# Editing a minibinder against a glycoside hydrolase family 95-like protein

The target is a glycoside hydrolase family 95-like protein from Cytophagales.

Target sequence: MLLQSQLSDVHLLAALPAAWRTGHVSGLVARGGFVVDMDWRDGKLTKARVLSRTGAPLRLRTNQPVQVKDVAATTTTSQVYDQTQYVTSFPTKAGKTYEIVAQ

Starting binder sequence: GSREELRRRKKELMRAFFEFLMAEEGGYSIENYEFELENSPREFLRAIKEVYQRYRRRGLERLARAVRRYFEATKRLMREFGVESDEDLDQ

All structures and binding effects described here are model predictions, not experimental findings.

## Candidate 1: E50M

E50M, in the binder's second helix, gives a poorer predicted binder than the starting design. The glutamate rests against target P17 and hydrogen-bonds to the backbone of target A18. Methionine cannot supply that bond, a possible reason for the loss, although the new complex is too uncertain to inspect.

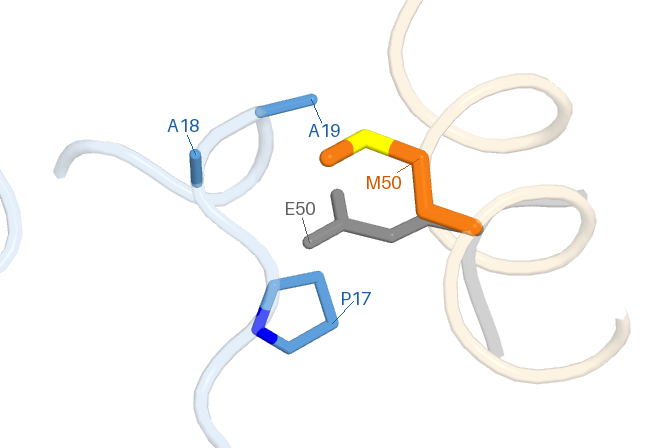
E50M near target P17, A18 and A19, with the old side chain gray, the new one orange and target residues blue. Dashes in these pictures mark polar contacts in a single prediction; a bond that most other predictions lack is treated as absent in the text.

## Candidate 2: E50Q

E50Q is also computed to be unfavorable, and again the binder cannot be placed reliably. Glutamine keeps glutamate's shape and can form hydrogen bonds, so the two replacements together suggest that the charged carboxylate matters. E50 stays.

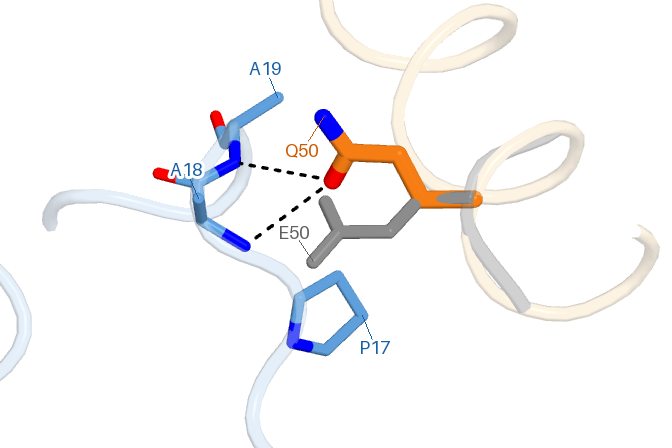
E50Q beside target P17, A18 and A19.

## Candidate 3: E25D

E25D, in the first helix, leaves predicted binding about the same. Binder E25 touches target Q6 and forms a backbone hydrogen bond with it. The modelled arrangement is too doubtful to show whether the shorter aspartate does likewise. The starting sequence remains the working design.

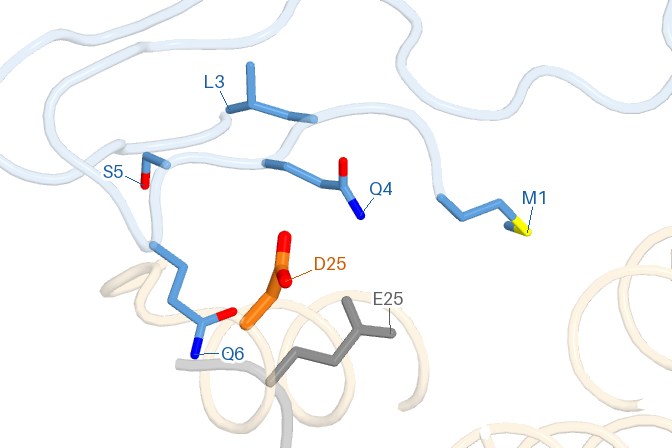
E25D with target M1 and L3 through Q6.

## Candidate 4: L37Q

The loop edit L37Q is computed to be neutral and is not kept. Leucine lies against target W20 and W40, whereas glutamine only grazes target T22 and G23. New contacts may compensate: binder G27 forms a backbone hydrogen bond with target R31, and binder N39 meets target W20 and bonds to the backbone of target A19.

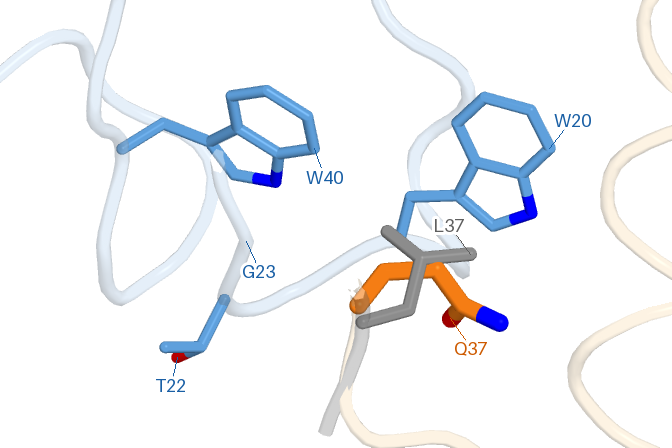
L37Q among target W20, T22, G23 and W40.

## Candidate 5: S29E

S29E, in the loop after the first helix, is predicted to boost binding greatly and enters the working design. Glutamate retains serine's backbone hydrogen bond with target V29, and its longer side chain now also leans on that valine.

The binder shifts as well. Its F17 reaches target W20, and its F18 leaves target M1 and gains target V25 and L28, while backbone hydrogen bonds to target Q6 and G27 disappear. Better burial of these phenylalanines may explain more of the gain than the added charge does.

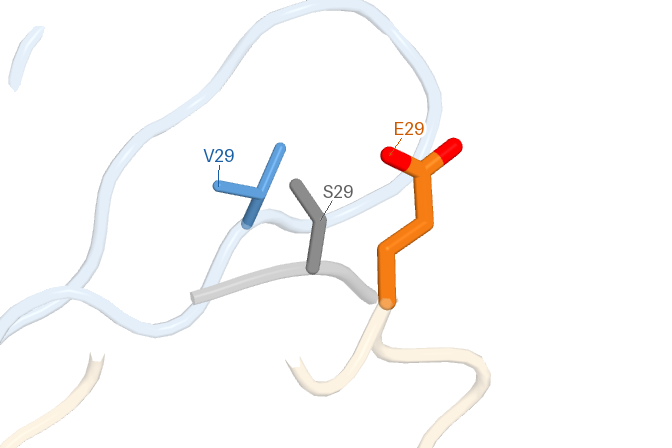
S29E next to target V29.

## Candidate 6: E43D

Adding E43D, in the second helix, makes little predicted difference, so E43 stays. Glutamate has no lasting target contact, and aspartate merely brushes target A19. Elsewhere, binder E38 gains packing and a backbone hydrogen bond with target T22, while binder F18 loses target L28, changes that may cancel.

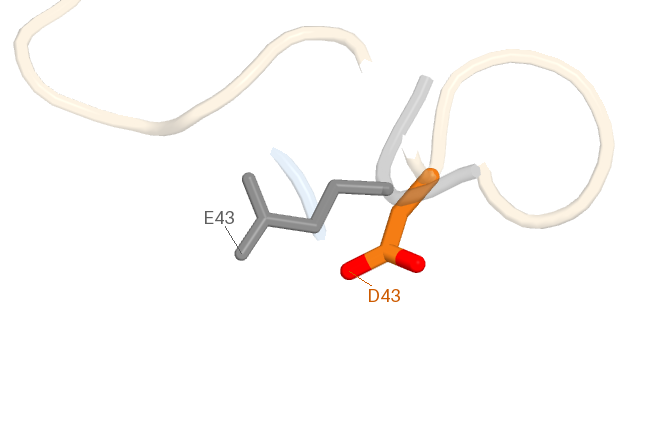
E43D, with no target residue close enough to draw.

## Candidate 7: M14A

M14A yields a much poorer predicted binder and is dropped. Methionine extends from the first helix onto target W20, which alanine scarcely reaches. Binder M22 also loses target L28, binder F35 loses target W40, and binder R54 loses its hydrogen bond to the backbone of target A15. A long nonpolar side chain here seems to help seat the wider interface.

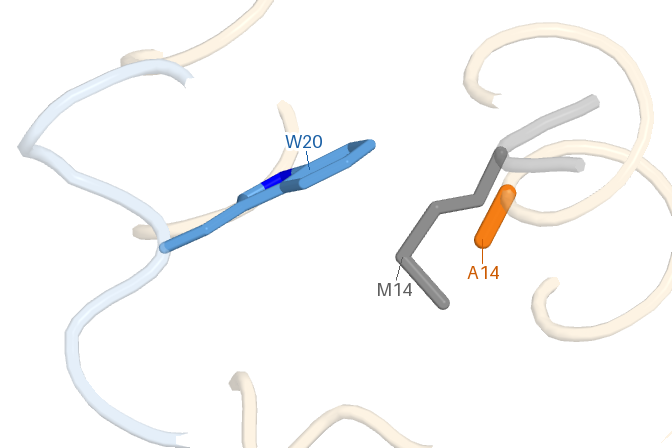
M14A beside target W20.

## Candidate 8: Y28R

Y28R is computed to be strongly unfavorable. In the working design, this loop tyrosine nestles among target V10, L28, A30 and V36 and hydrogen-bonds to the backbone of target H11. Arginine only skims target R31, and binder F35 loses target W40. A flexible, charged group probably suits this hydrophobic patch poorly, and Y28 is retained.

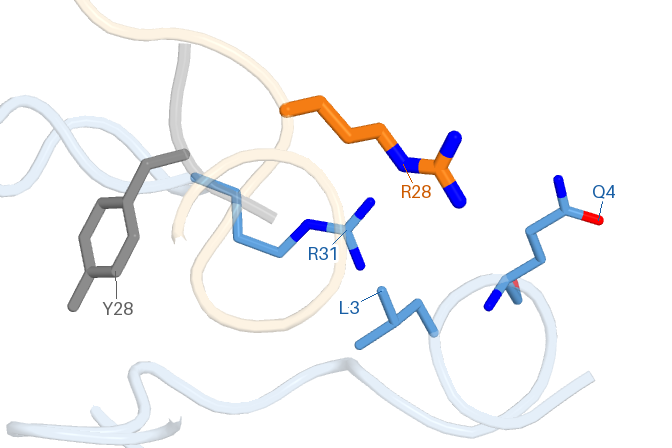
Y28R near target L3, Q4 and R31, with the old binder laid onto the new pose.

## Candidate 9: I30F

With I30F, in the same loop, the design is a better predicted binder. Isoleucine makes only glancing contact with target L28, whereas phenylalanine settles against it. The larger ring plausibly fills space over the leucine, outweighing the lost contact between binder Y28 and target V10. The working design now carries S29E/I30F.

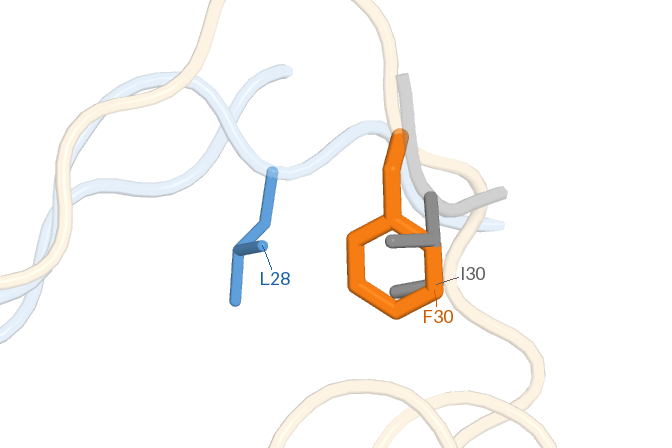
I30F next to target L28.

## Candidate 10: Y28S

Y28S is predicted to diminish binding sharply and is discarded. Serine gives up tyrosine's bond to the target H11 backbone and its packing against target L28, A30 and V36, leaving faint contacts with target L3, S5 and V29.

The binder moves, gaining contacts with target M1, L2 and V29, but its M14, L21 and E25 lose target W20, A15 and A14, respectively. The tyrosine appears to anchor the binder's overall position.

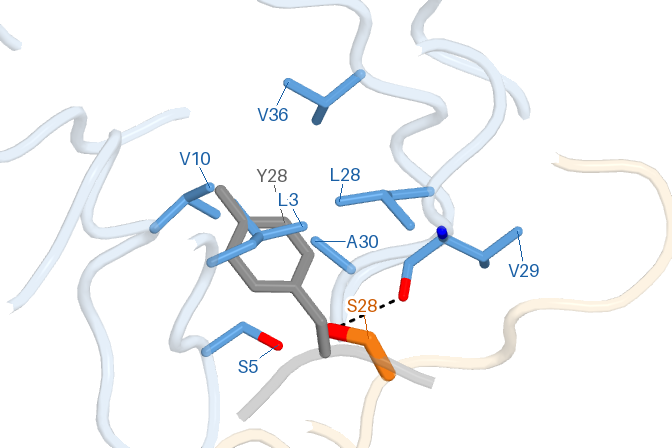
Y28S with target L3, S5, V10, L28, V29, A30 and V36.

## Candidate 11: A16S

Predicted binding is essentially unchanged by A16S, which is not carried forward. Neither residue holds a contact with the target from this first-helix position, so the added hydroxyl has no evident partner there.

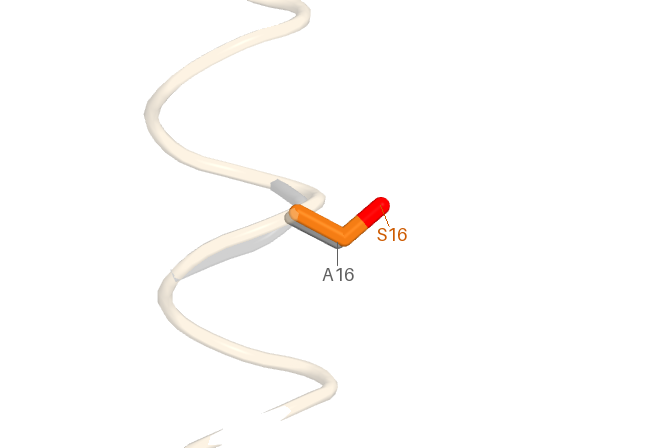
A16S, with no target residue within drawing distance.

## Candidate 12: F17L

F17L gives a comparable predicted binder, and F17 stays. Both side chains reach from the first helix to target W20, although binder E25 loses target A14 after the edit. Nonpolar bulk seems sufficient here, with no need for an aromatic ring.

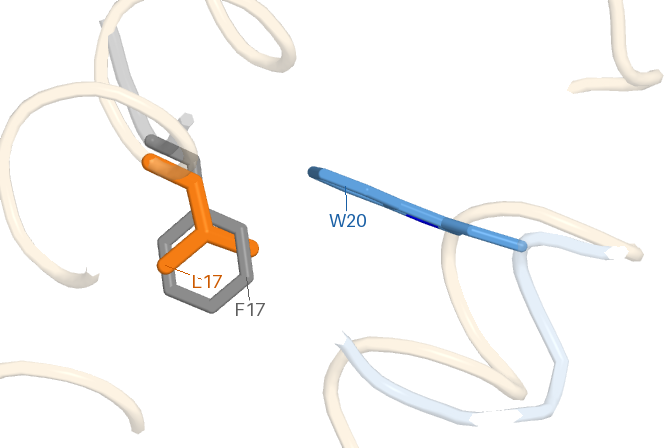
F17L beside target W20.

## Candidate 13: V67T

V67T, in the third helix, is computed to be neutral and is set aside. Valine and threonine are similar in shape, and neither makes a persistent contact with the target.

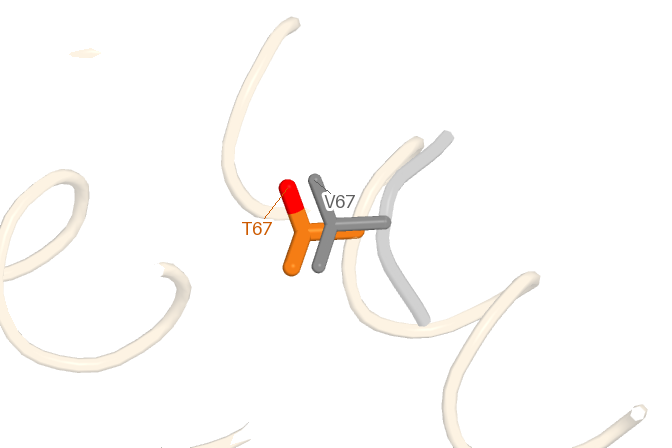
V67T, with no target residue near enough to show.

## Candidate 14: F18Y

F18Y, in the first helix, is predicted to diminish binding, so F18 remains. Both rings contact target W20, V25 and L28, while target A14 trades binder E25 for binder M22. These contacts do not explain the loss. One possibility is the cost of burying a hydroxyl in nonpolar surroundings.

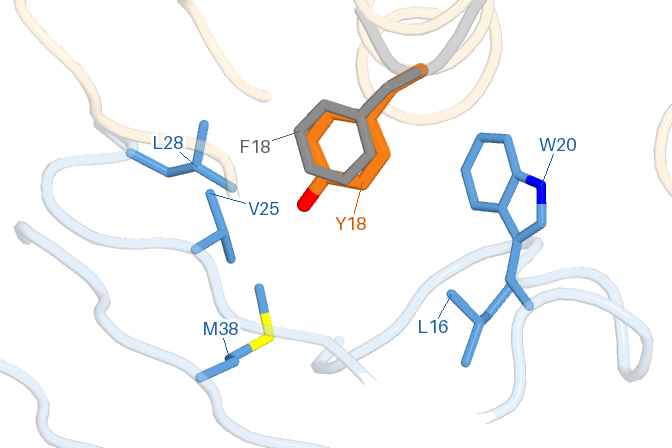
F18Y among target L16, W20, V25, L28 and M38.

## Candidate 15: Y28Q

Y28Q makes a far poorer predicted binder and is rejected. Glutamine just brushes target A30, replacing neither the ring's hydrophobic packing nor the bond to the target H11 backbone. As with arginine and serine, hydrogen-bonding ability alone appears unable to stand in for tyrosine.

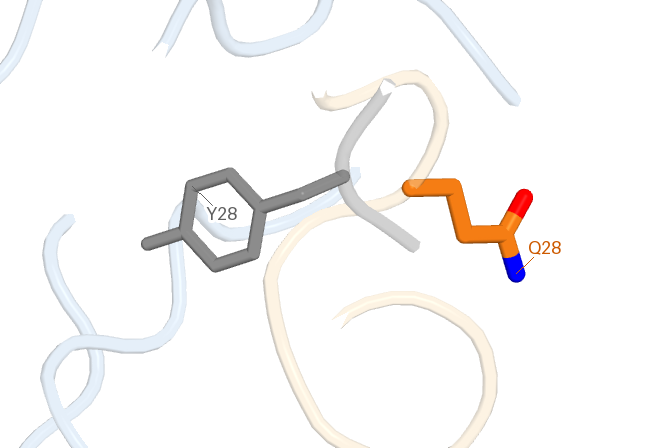
Y28Q, with the old binder laid onto the new pose and no target residue close enough to draw.

## Candidate 16: A47M

A47M, in the second helix, is computed to be unfavorable and is not adopted. Methionine touches target P17 and W20 just as alanine does, but binder M14, F17 and F44 all lose that tryptophan. The larger side chain probably acts as a wedge, holding the others away.

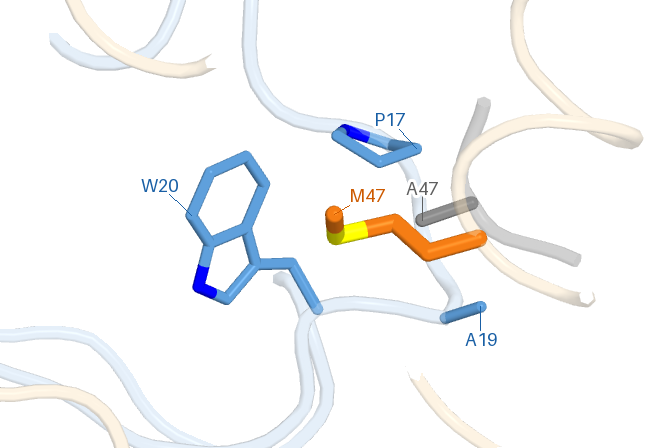
A47M near target P17, A19 and W20.

## Candidate 17: E36S

E36S has no appreciable effect on predicted binding, and E36 stays. This residue in the binder's strand pairs with target H24 through a hydrogen bond between backbones. Serine preserves the bond, which likely explains the tolerance.

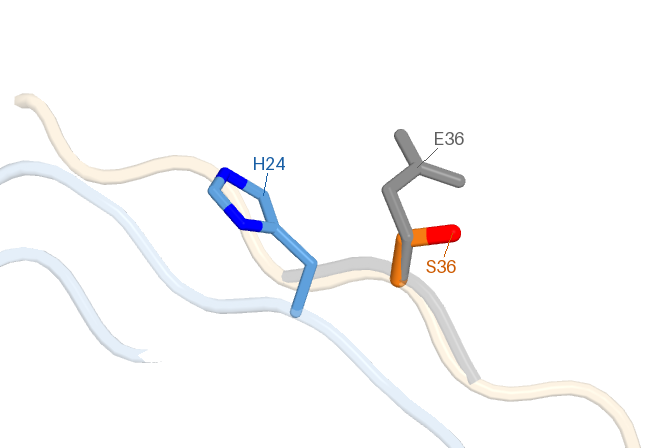
E36S alongside target H24.

## Candidate 18: R58Y

R58Y, in the second helix, is predicted to bind about as well as the working design and is not kept. Arginine lies against target Y81 and forms a salt bridge with target D82. Tyrosine contacts both and hydrogen-bonds to the aspartate, apparently an even trade, although binder R54 loses its packing against target A15.

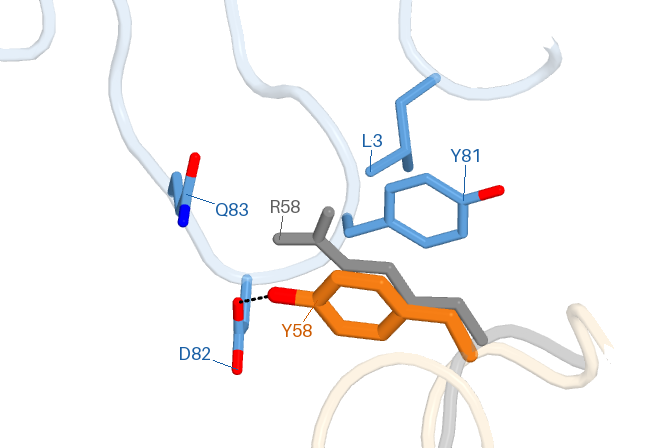
R58Y with target L3, Y81, D82 and Q83.

## What this target wants from a binder

The best design overall carries S29E/I30F and is a far better predicted binder than the start, with a confidently modelled interface.

Final binder sequence: GSREELRRRKKELMRAFFEFLMAEEGGYEFENYEFELENSPREFLRAIKEVYQRYRRRGLERLARAVRRYFEATKRLMREFGVESDEDLDQ

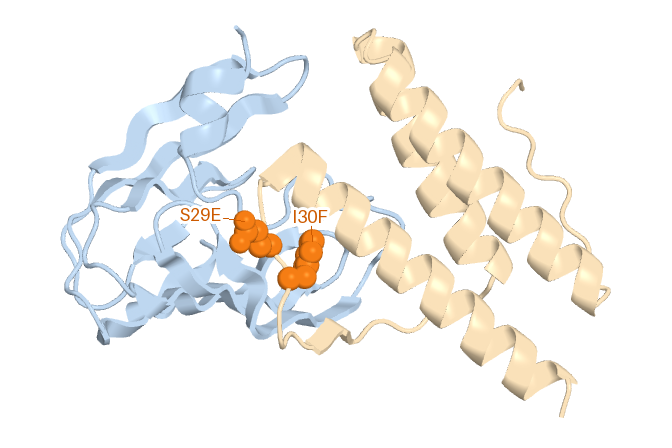
The whole final complex, with the target pale blue, the binder pale orange and side chains that differ from the start as orange spheres.

The predictions favor a binder loop that fits closely over target L28, V29 and A30. Binder position 28 prefers tyrosine, which combines hydrophobic packing with a bond to the target H11 backbone. Glutamate is favored over serine at binder position 29, and phenylalanine over isoleucine at 30.

They also favor a nonpolar cluster around target W20, with a long side chain at binder position 14, phenylalanine or leucine at 17, phenylalanine at 18 and a small residue at 47. Nearby, binder E50 bonds to the backbone of target A18 and A19, and its charge appears useful, though it is varied only in the starting design. Binder positions 34 and 36 pair with the target's strand through the backbone, and 36 accepts serine.

The changes the predictions disfavor in the binder are replacing the Y28 ring with a nonaromatic polar side chain, shortening M14, adding a hydroxyl to F18, enlarging A47 and neutralizing E50.